The target is Fic, a bacterial cell filamentation protein. The site considered here is built mainly from helices and their neighbouring loops, and mixes hydrophobic with charged side chains.

Target sequence: MLWALNHVAVANISAFGGRFRQEPIYVGDHKPPHFREVADWMDRFISTVQENWYIWTPTELAAYGLWRLNWIHPFVEGNGRTARATCYYLLCVRSGALLPGRKILPERIREDRMGYEHSLRAADEAWENGHLDFTEMEDYLAALVQAQLDDDGLPFLGADSSYPIE

Starting minibinder, 74 residues: QDDWEDLEEQFRFMREIKDVVLPLFLADDDDDDDDDDDDDDDDDDDDDDEFADGASFLTFLYLGLVEIIIVPFQ

Structure prediction before any mutation:
Amino acid sequence: MLWALNHVAVANISAFGGRFRQEPIYVGDHKPPHFREVADWMDRFISTVQENWYIWTPTELAAYGLWRLNWIHPFVEGNGRTARATCYYLLCVRSGALLPGRKILPERIREDRMGYEHSLRAADEAWENGHLDFTEMEDYLAALVQAQLDDDGLPFLGADSSYPIE
Amino acid sequence: QDDWEDLEEQFRFMREIKDVVLPLFLADDDDDDDDDDDDDDDDDDDDDDEFADGASFLTFLYLGLVEIIIVPFQ
Repeated sequence: MLWALNHVAVANISAFGGRFRQEPIYVGDHKPPHFREVADWMDRFISTVQENWYIWTPTELAAYGLWRLNWIHPFVEGNGRTARATCYYLLCVRSGALLPGRKILPERIREDRMGYEHSLRAADEAWENGHLDFTEMEDYLAALVQAQLDDDGLPFLGADSSYPIE
Repeated sequence: QDDWEDLEEQFRFMREIKDVVLPLFLADDDDDDDDDDDDDDDDDDDDDDEFADGASFLTFLYLGLVEIIIVPFQ
């Protein structure tokens, strides 16, 4: 009990020790929230992930994290890297394992930027129309996760290349 | 047999994932911030600090997830 309480902090954006951007910005055609709204949006991000943790699938949580953090664009720099790191972190934690594979999801996103950017745009457009809909990002990530698992799932060390070792 | 042993294992797992993920993204130099023509995030002179806000946020996210996974046993 006591050690659990010592490790627990109520997630509150005011306890975040980093810095948010203090200037307006464009990301391609996207206009992120005004910098004065960023802290509120980041608090809403945490709450949304918490509220949906047991409702959304691992891929849905990962897709939301990837899209919403890019949409908010909260930092001066490193937003894309942060969003991809958050995506993979949510995916692994909600899946219950560090997913196997040597070429992992963030690398696969980097190699398919057109699909990535299309999926971001689709979710942005849905949001502009009043809908939370990141289905294209979910489908995009699901395909790449499957590719990651397929590459690592069939080792060729035995006498039969179709026979898994272990 | 004890739920607290399971909770401690979840703590270690969540921390281990965070500690594996963060270094992978320190080497990620292809960032969609490249779409912000003049906001290049190439901060080679502050290697670890160029991801410092992201690393701080991931730590903060970890704490928020601990709240929903671990704290409900309060």

Every structure and binding outcome below comes from computation, and none from experiment. Each variant is made from the template, the best design so far. Substituted residues belong to the binder, and the partners they touch belong to the target.

Problem: The starting design has no reliable pose, so its contacts are unknown. Does L to F at position 24, in the first helix, improve predicted binding?

Solution: No, it is on a par. The larger ring leaves the pose unresolved.

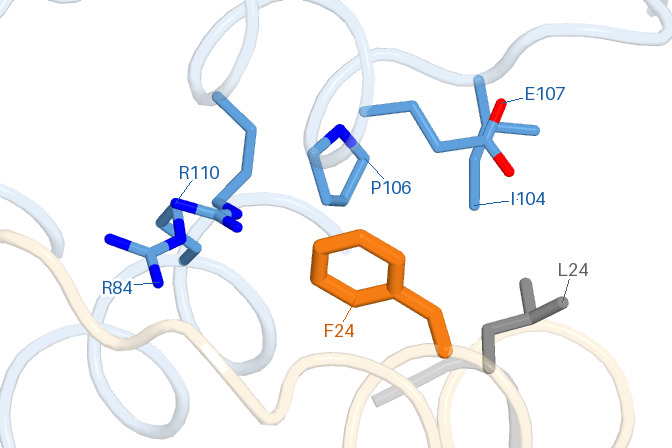
L to F at position 24 near P106 and R110, with the old side chain gray, the new one orange and target residues blue. Only one of the repeated predictions is pictured each time, with dashes for its possible hydrogen bonds; the text counts only contacts that most of the models share.

Problem: Does F to H at position 25, with D to I at 53 in the second helix, outperform the still unplaced template?

Solution: No, they are predicted to perform alike. Neither has a dependable pose to interpret.

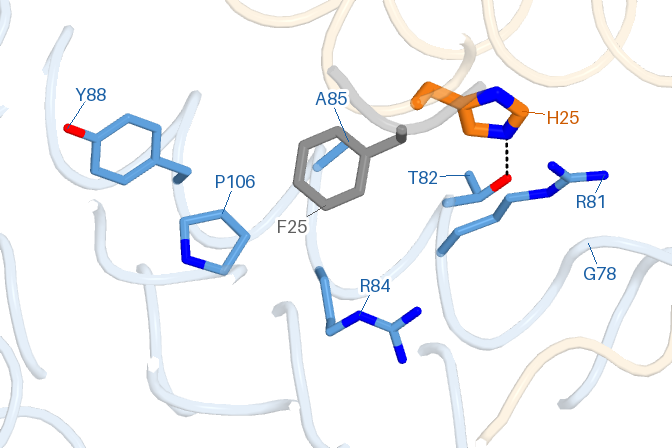
F to H at position 25, near R81, T82 and A85.

Problem: True or false: D to P at loop position 39, with P to K at 72 in the second helix, would outperform the unplaced template.

Solution: True, by a large predicted margin, and this becomes the template. A pose emerges with K72 against Y54, while P39 has no lasting partner. Removing a helical proline or stiffening the loop may help, but their effects cannot be separated.

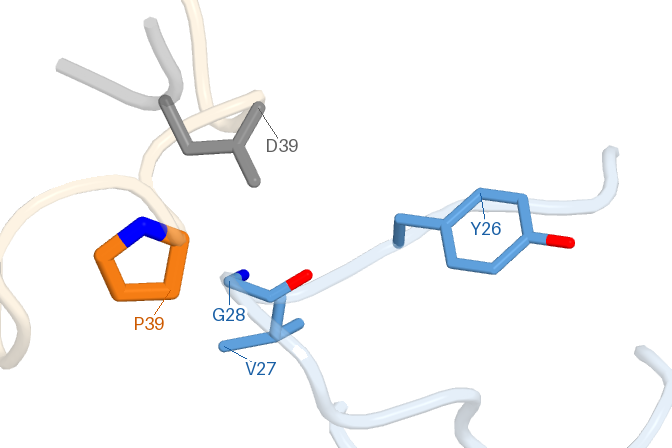
D to P at position 39, near Y26, V27 and G28.

Problem: E8 has no lasting partner, while loop residue D31 forms a salt bridge with R110. Do E to D at position 8 and D to S at 31 improve binding?

Solution: No, predicted binding declines. Neither new residue holds a contact. The lost charge pair may contribute, although binder D28 gains one with R84.

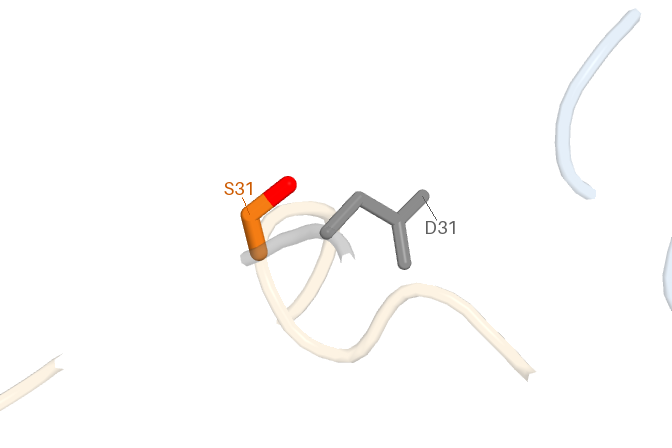
D to S at position 31, with no target residue close enough to draw.

Problem: D53 lies against R19 and F75 and hydrogen-bonds to the R19 backbone. Does D to N at position 53 outperform the template?

Solution: Yes, it is predicted to, and it is carried forward. N53 retains only F75, so added contacts do not explain the gain. A neutral amide may be easier to bury beside that ring than a carboxylate.

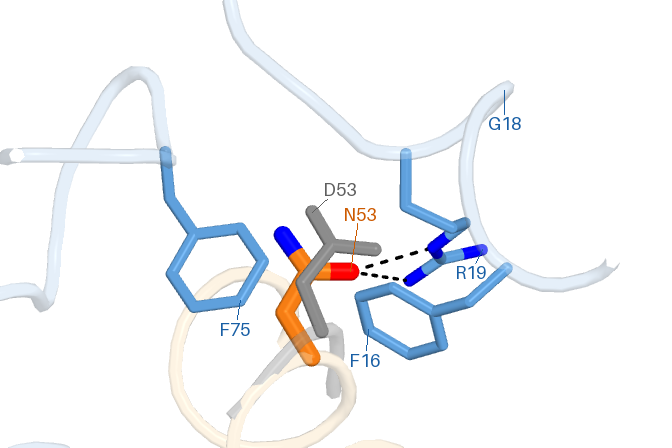
D to N at position 53, near R19 and F75.

Problem: L65, in the second helix, rests on W53. True or false: L to F at position 65 would outperform the template.

Solution: False, it is predicted to underperform badly, with no reliable pose. The rigid ring probably does not fit where leucine does.

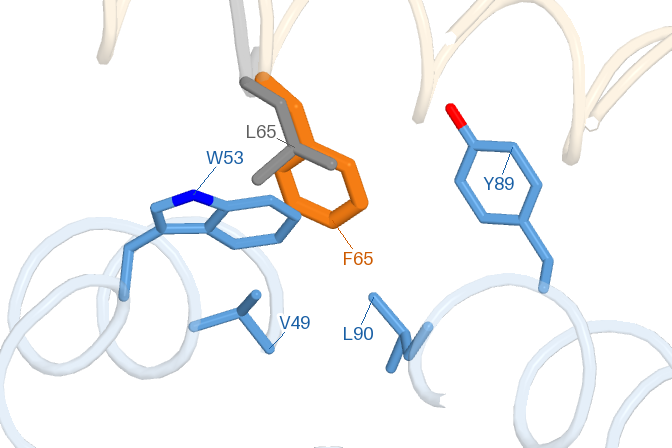
L to F at position 65, near V49 and W53.

Problem: D33 hydrogen-bonds to the N79 backbone, and E50 sits near the similarly charged E77. Do D to S at position 33 and E to Q at 50 improve binding?

Solution: No, predicted binding is on a par. Q50 meets E77 and G78 and hydrogen-bonds to R81, while S33 loses its partner. Relieved repulsion may be offset by lost contacts.

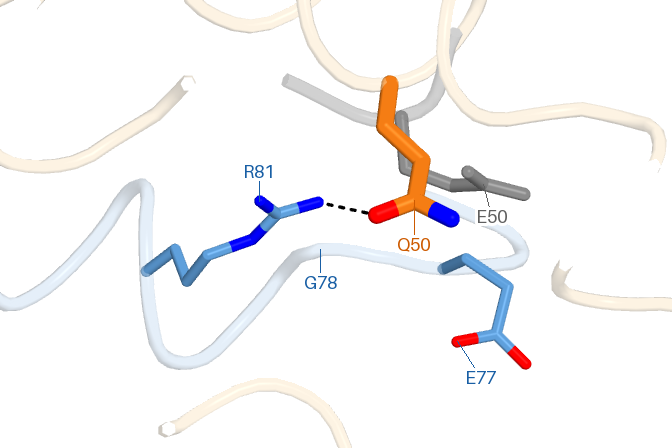
E to Q at position 50, near E77, G78 and R81.

Problem: D28 forms salt bridges with R84 and R110, and S56 touches F16. Does D to E at position 28, with S to K at 56, outperform the template?

Solution: No, the model rates them alike. E28 loses both bridges, while K56 keeps F16 and hydrogen-bonds to the G17 backbone. Binder D33 picks up R84, perhaps compensating.

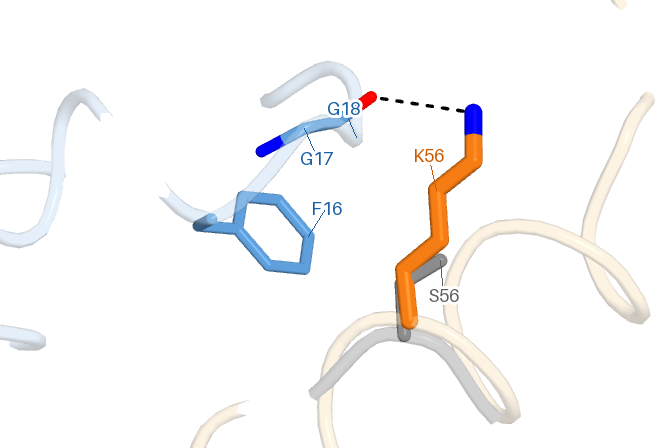
S to K at position 56, near F16 and G17.

Problem: F60 covers A11, I13 and F16, and L61 nestles against I46, Y89 and L90. True or false: F to W at position 60, with L to W at 61, would outperform the template.

Solution: False, predicted binding is far worse and the pose becomes uncertain. Two adjacent indoles may overfill this hydrophobic surface.

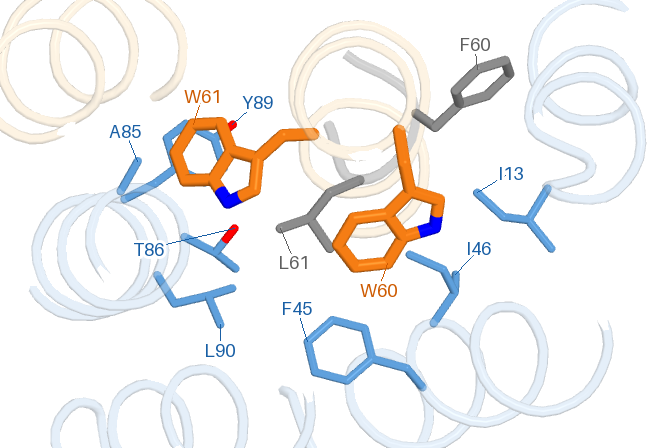
F to W at position 60 and L to W at 61, near I13, I46, Y89 and L90.

Problem: I17 touches Y89, C92, V93 and L98, while F57 sits among F16, M42, F45, I46 and L69. Do I to T at position 17 and F to N at 57 improve binding?

Solution: No, predicted binding falls sharply, leaving no trustworthy pose. Both substitutions put smaller, polar groups into greasy surroundings, and either could be responsible.

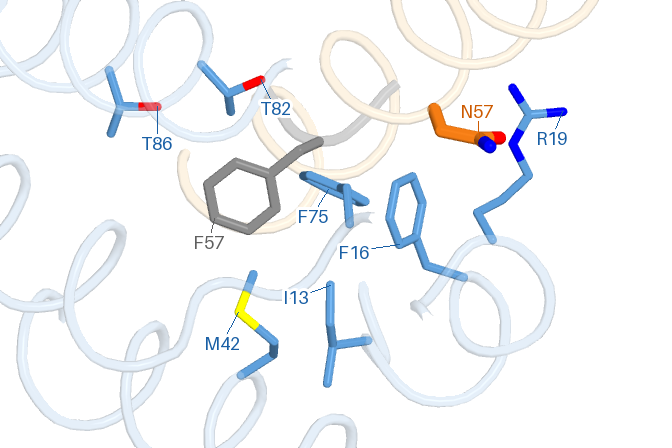
F to N at position 57, near F16, M42 and F75.

Problem: E50 still faces the acidic E77, and I68 touches the target's Q50. Does E to I at position 50, with I to V at 68, outperform the template?

Solution: Yes, it outperforms in the prediction and becomes the template. I50 lies along E77, G78 and R81, and V68 reaches W53 and Y54 as well as Q50. Less repulsion and a closer fit are both plausible, though neither is tested alone.

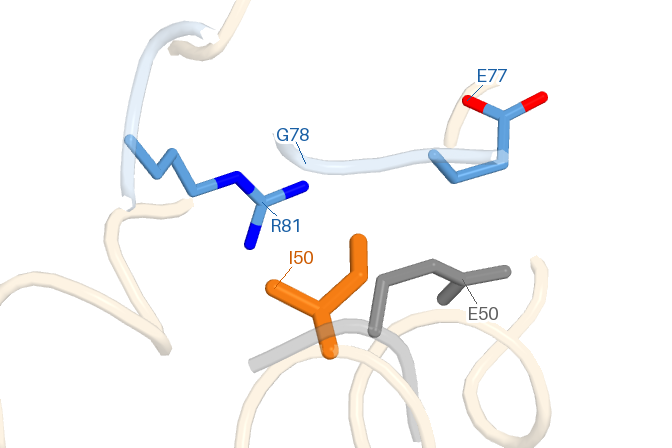
E to I at position 50, near E77, G78 and R81.

Problem: F13 lies over V93, G96 and A97, and L61 meets I46, Y89 and L90. True or false: F to I at position 13, with L to Y at 61, would outperform the template.

Solution: False, it is predicted to do far worse, without a settled pose. A second aromatic at 61 accompanies a collapse, suggesting limited room, but losing the flat F13 ring may also matter.

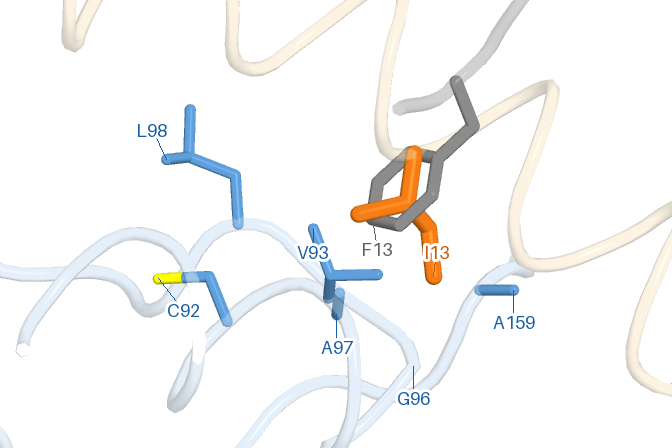
F to I at position 13, near V93, G96 and A97.

Problem: V21, in the first helix, leans on Y88 and Y89. Does V to Q at position 21 improve binding?

Solution: No, predicted binding declines. Q21 touches L98 instead, and binder F13 and I17 both lose V93. The longer, polar side chain seems to unseat this hydrophobic face.

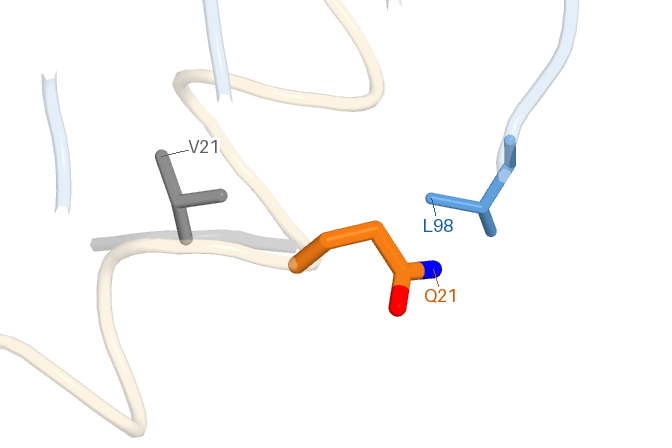
V to Q at position 21, near L98.

Problem: M14 touches V93, while loop residue D29 has no lasting partner. Does M to A at position 14, with D to I at 29, outperform the template?

Solution: No, it underperforms heavily in the model and cannot be placed reliably. Alanine may leave a gap at V93, or isoleucine may disturb the acidic loop.

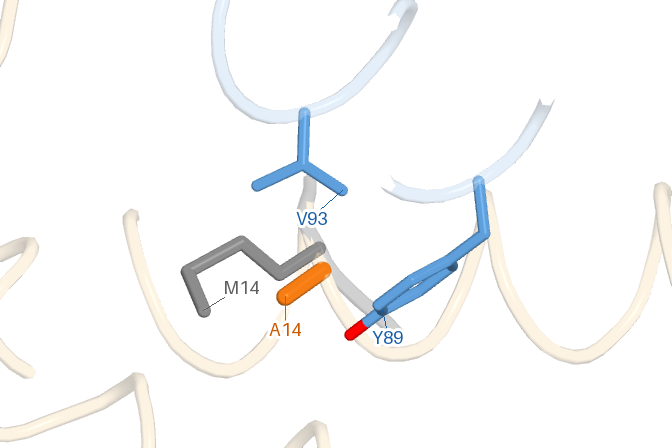
M to A at position 14, near Y89 and V93.

Problem: S56 touches F16 and now hydrogen-bonds to R19, while E67 touches V8 and hydrogen-bonds to Q50. True or false: S to D at position 56, with E to Y at 67, would outperform the template.

Solution: False, predicted binding is much weaker. D56 keeps F16 and forms a salt bridge with R19, but Y67 trades its partners for L5. The lost hydrogen bond to Q50 may outweigh the new charge pair.

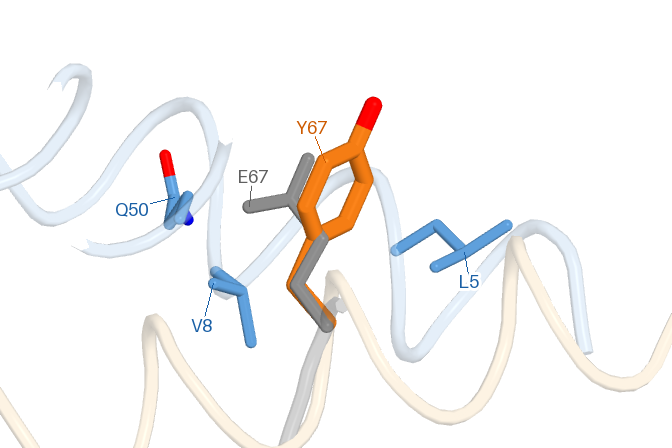
E to Y at position 67, near L5, V8 and Q50.

Problem: D28 now has no lasting partner, and F60 covers A11, N12, I13 and F16. Do D to E at position 28 and F to R at 60 improve binding?

Solution: No, predicted binding is on a par. E28 stays unengaged, while R60 forms a salt bridge with D43, which may replace the lost aromatic packing.

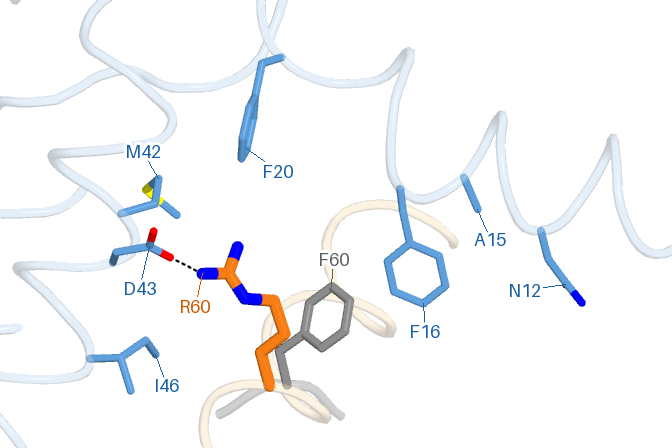
F to R at position 60, near F16 and D43.

Problem: Loop residue D35 holds no persistent contact. Does D to S at position 35 outperform the template?

Solution: No, they are predicted to perform alike. S35 only grazes V27, so this charge appears dispensable.

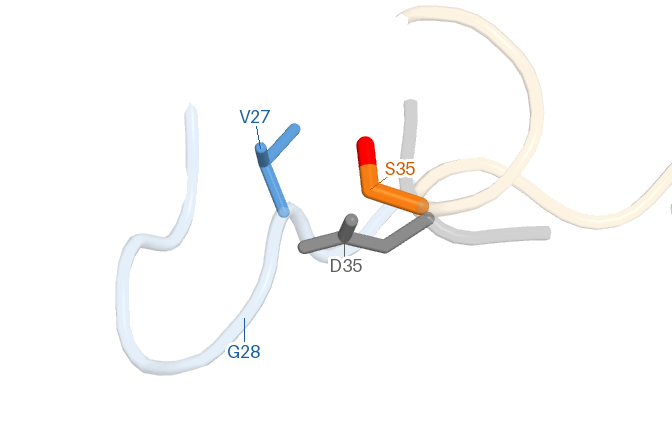
D to S at position 35, near V27 and G28.

Problem: V20 rests on L98, and E67 meets V8 and hydrogen-bonds to Q50. True or false: V to N at position 20, with E to L at 67, would outperform the template.

Solution: False, it is predicted to fall far behind. The pose moves, with N20 just brushing L98 and L67 just brushing Q50. Both replacements of E67 lose its hydrogen bond and fare badly, though each has a companion substitution that may share the blame.

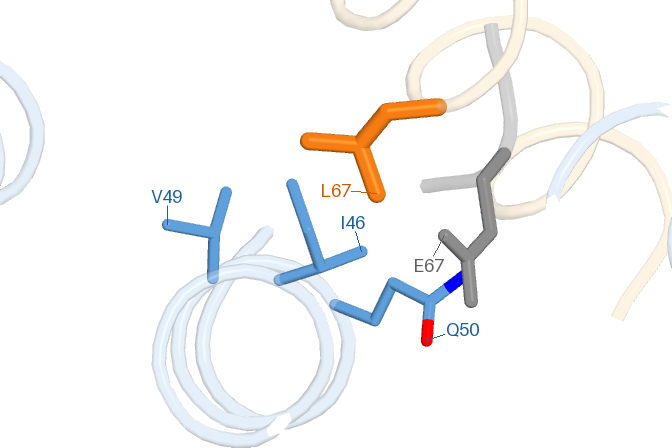
E to L at position 67, near I46, V49 and Q50.

Problem: F25 lies on R81, T82 and A85, with a backbone hydrogen bond to R81, while helical D44 has no lasting partner. Do F to K at position 25 and D to P at 44 improve binding?

Solution: No, predicted binding declines. The binder shifts, and neither new residue holds a contact. Lysine may be repelled by R81, and proline may distort the second helix.

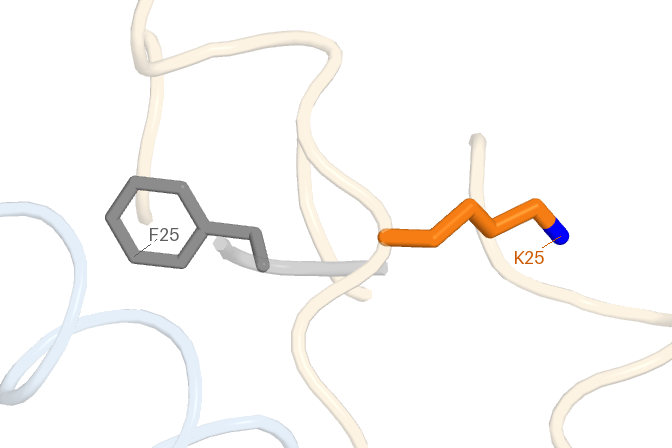
F to K at position 25, with no target residue close enough to draw.

The best design overall carries D to P at position 39, E to I at 50, D to N at 53, I to V at 68 and P to K at 72. It is predicted to bind far better than the start, with a confidently modelled interface.

Final sequence: QDDWEDLEEQFRFMREIKDVVLPLFLADDDDDDDDDDDPDDDDDDDDDDIFANGASFLTFLYLGLVEVIIVKFQ

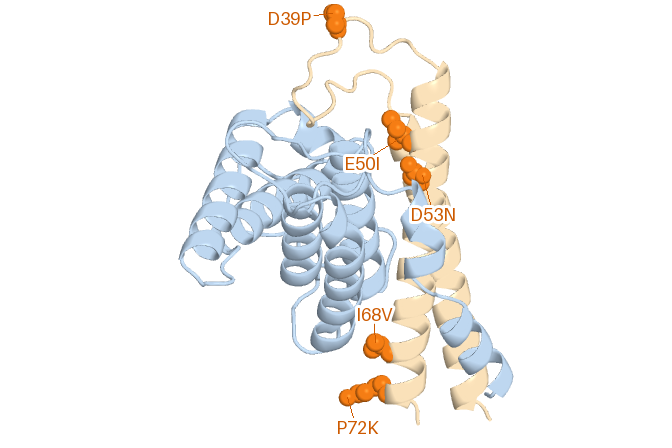
The final complex, with the target pale blue, the binder pale orange and side chains that differ from the start as orange spheres.

For this target, the predictions favor two well-fitted hydrophobic helix faces. On the binder's first helix, F13, M14, I17, V20 and V21 cover the target's patch around Y88, Y89, V93 and L98, and F25 lies beside R81. On the second, F57 and L61 pack around I46, and L65 and V68 meet W53.

Around these, the predictions favor uncharged residues at binder positions 50 and 53, facing E77 and F75, a glutamate at 67 to hydrogen-bond with Q50, and lysine rather than proline at 72. Position 60 appears to accept phenylalanine or arginine, and several loop charges seem negotiable. The clearest things to avoid are phenylalanine at 65 and glutamine at 21. Paired substitutions also argue, less firmly, against aromatics at 61 and against small or polar residues at 14, 17, 20 and 57.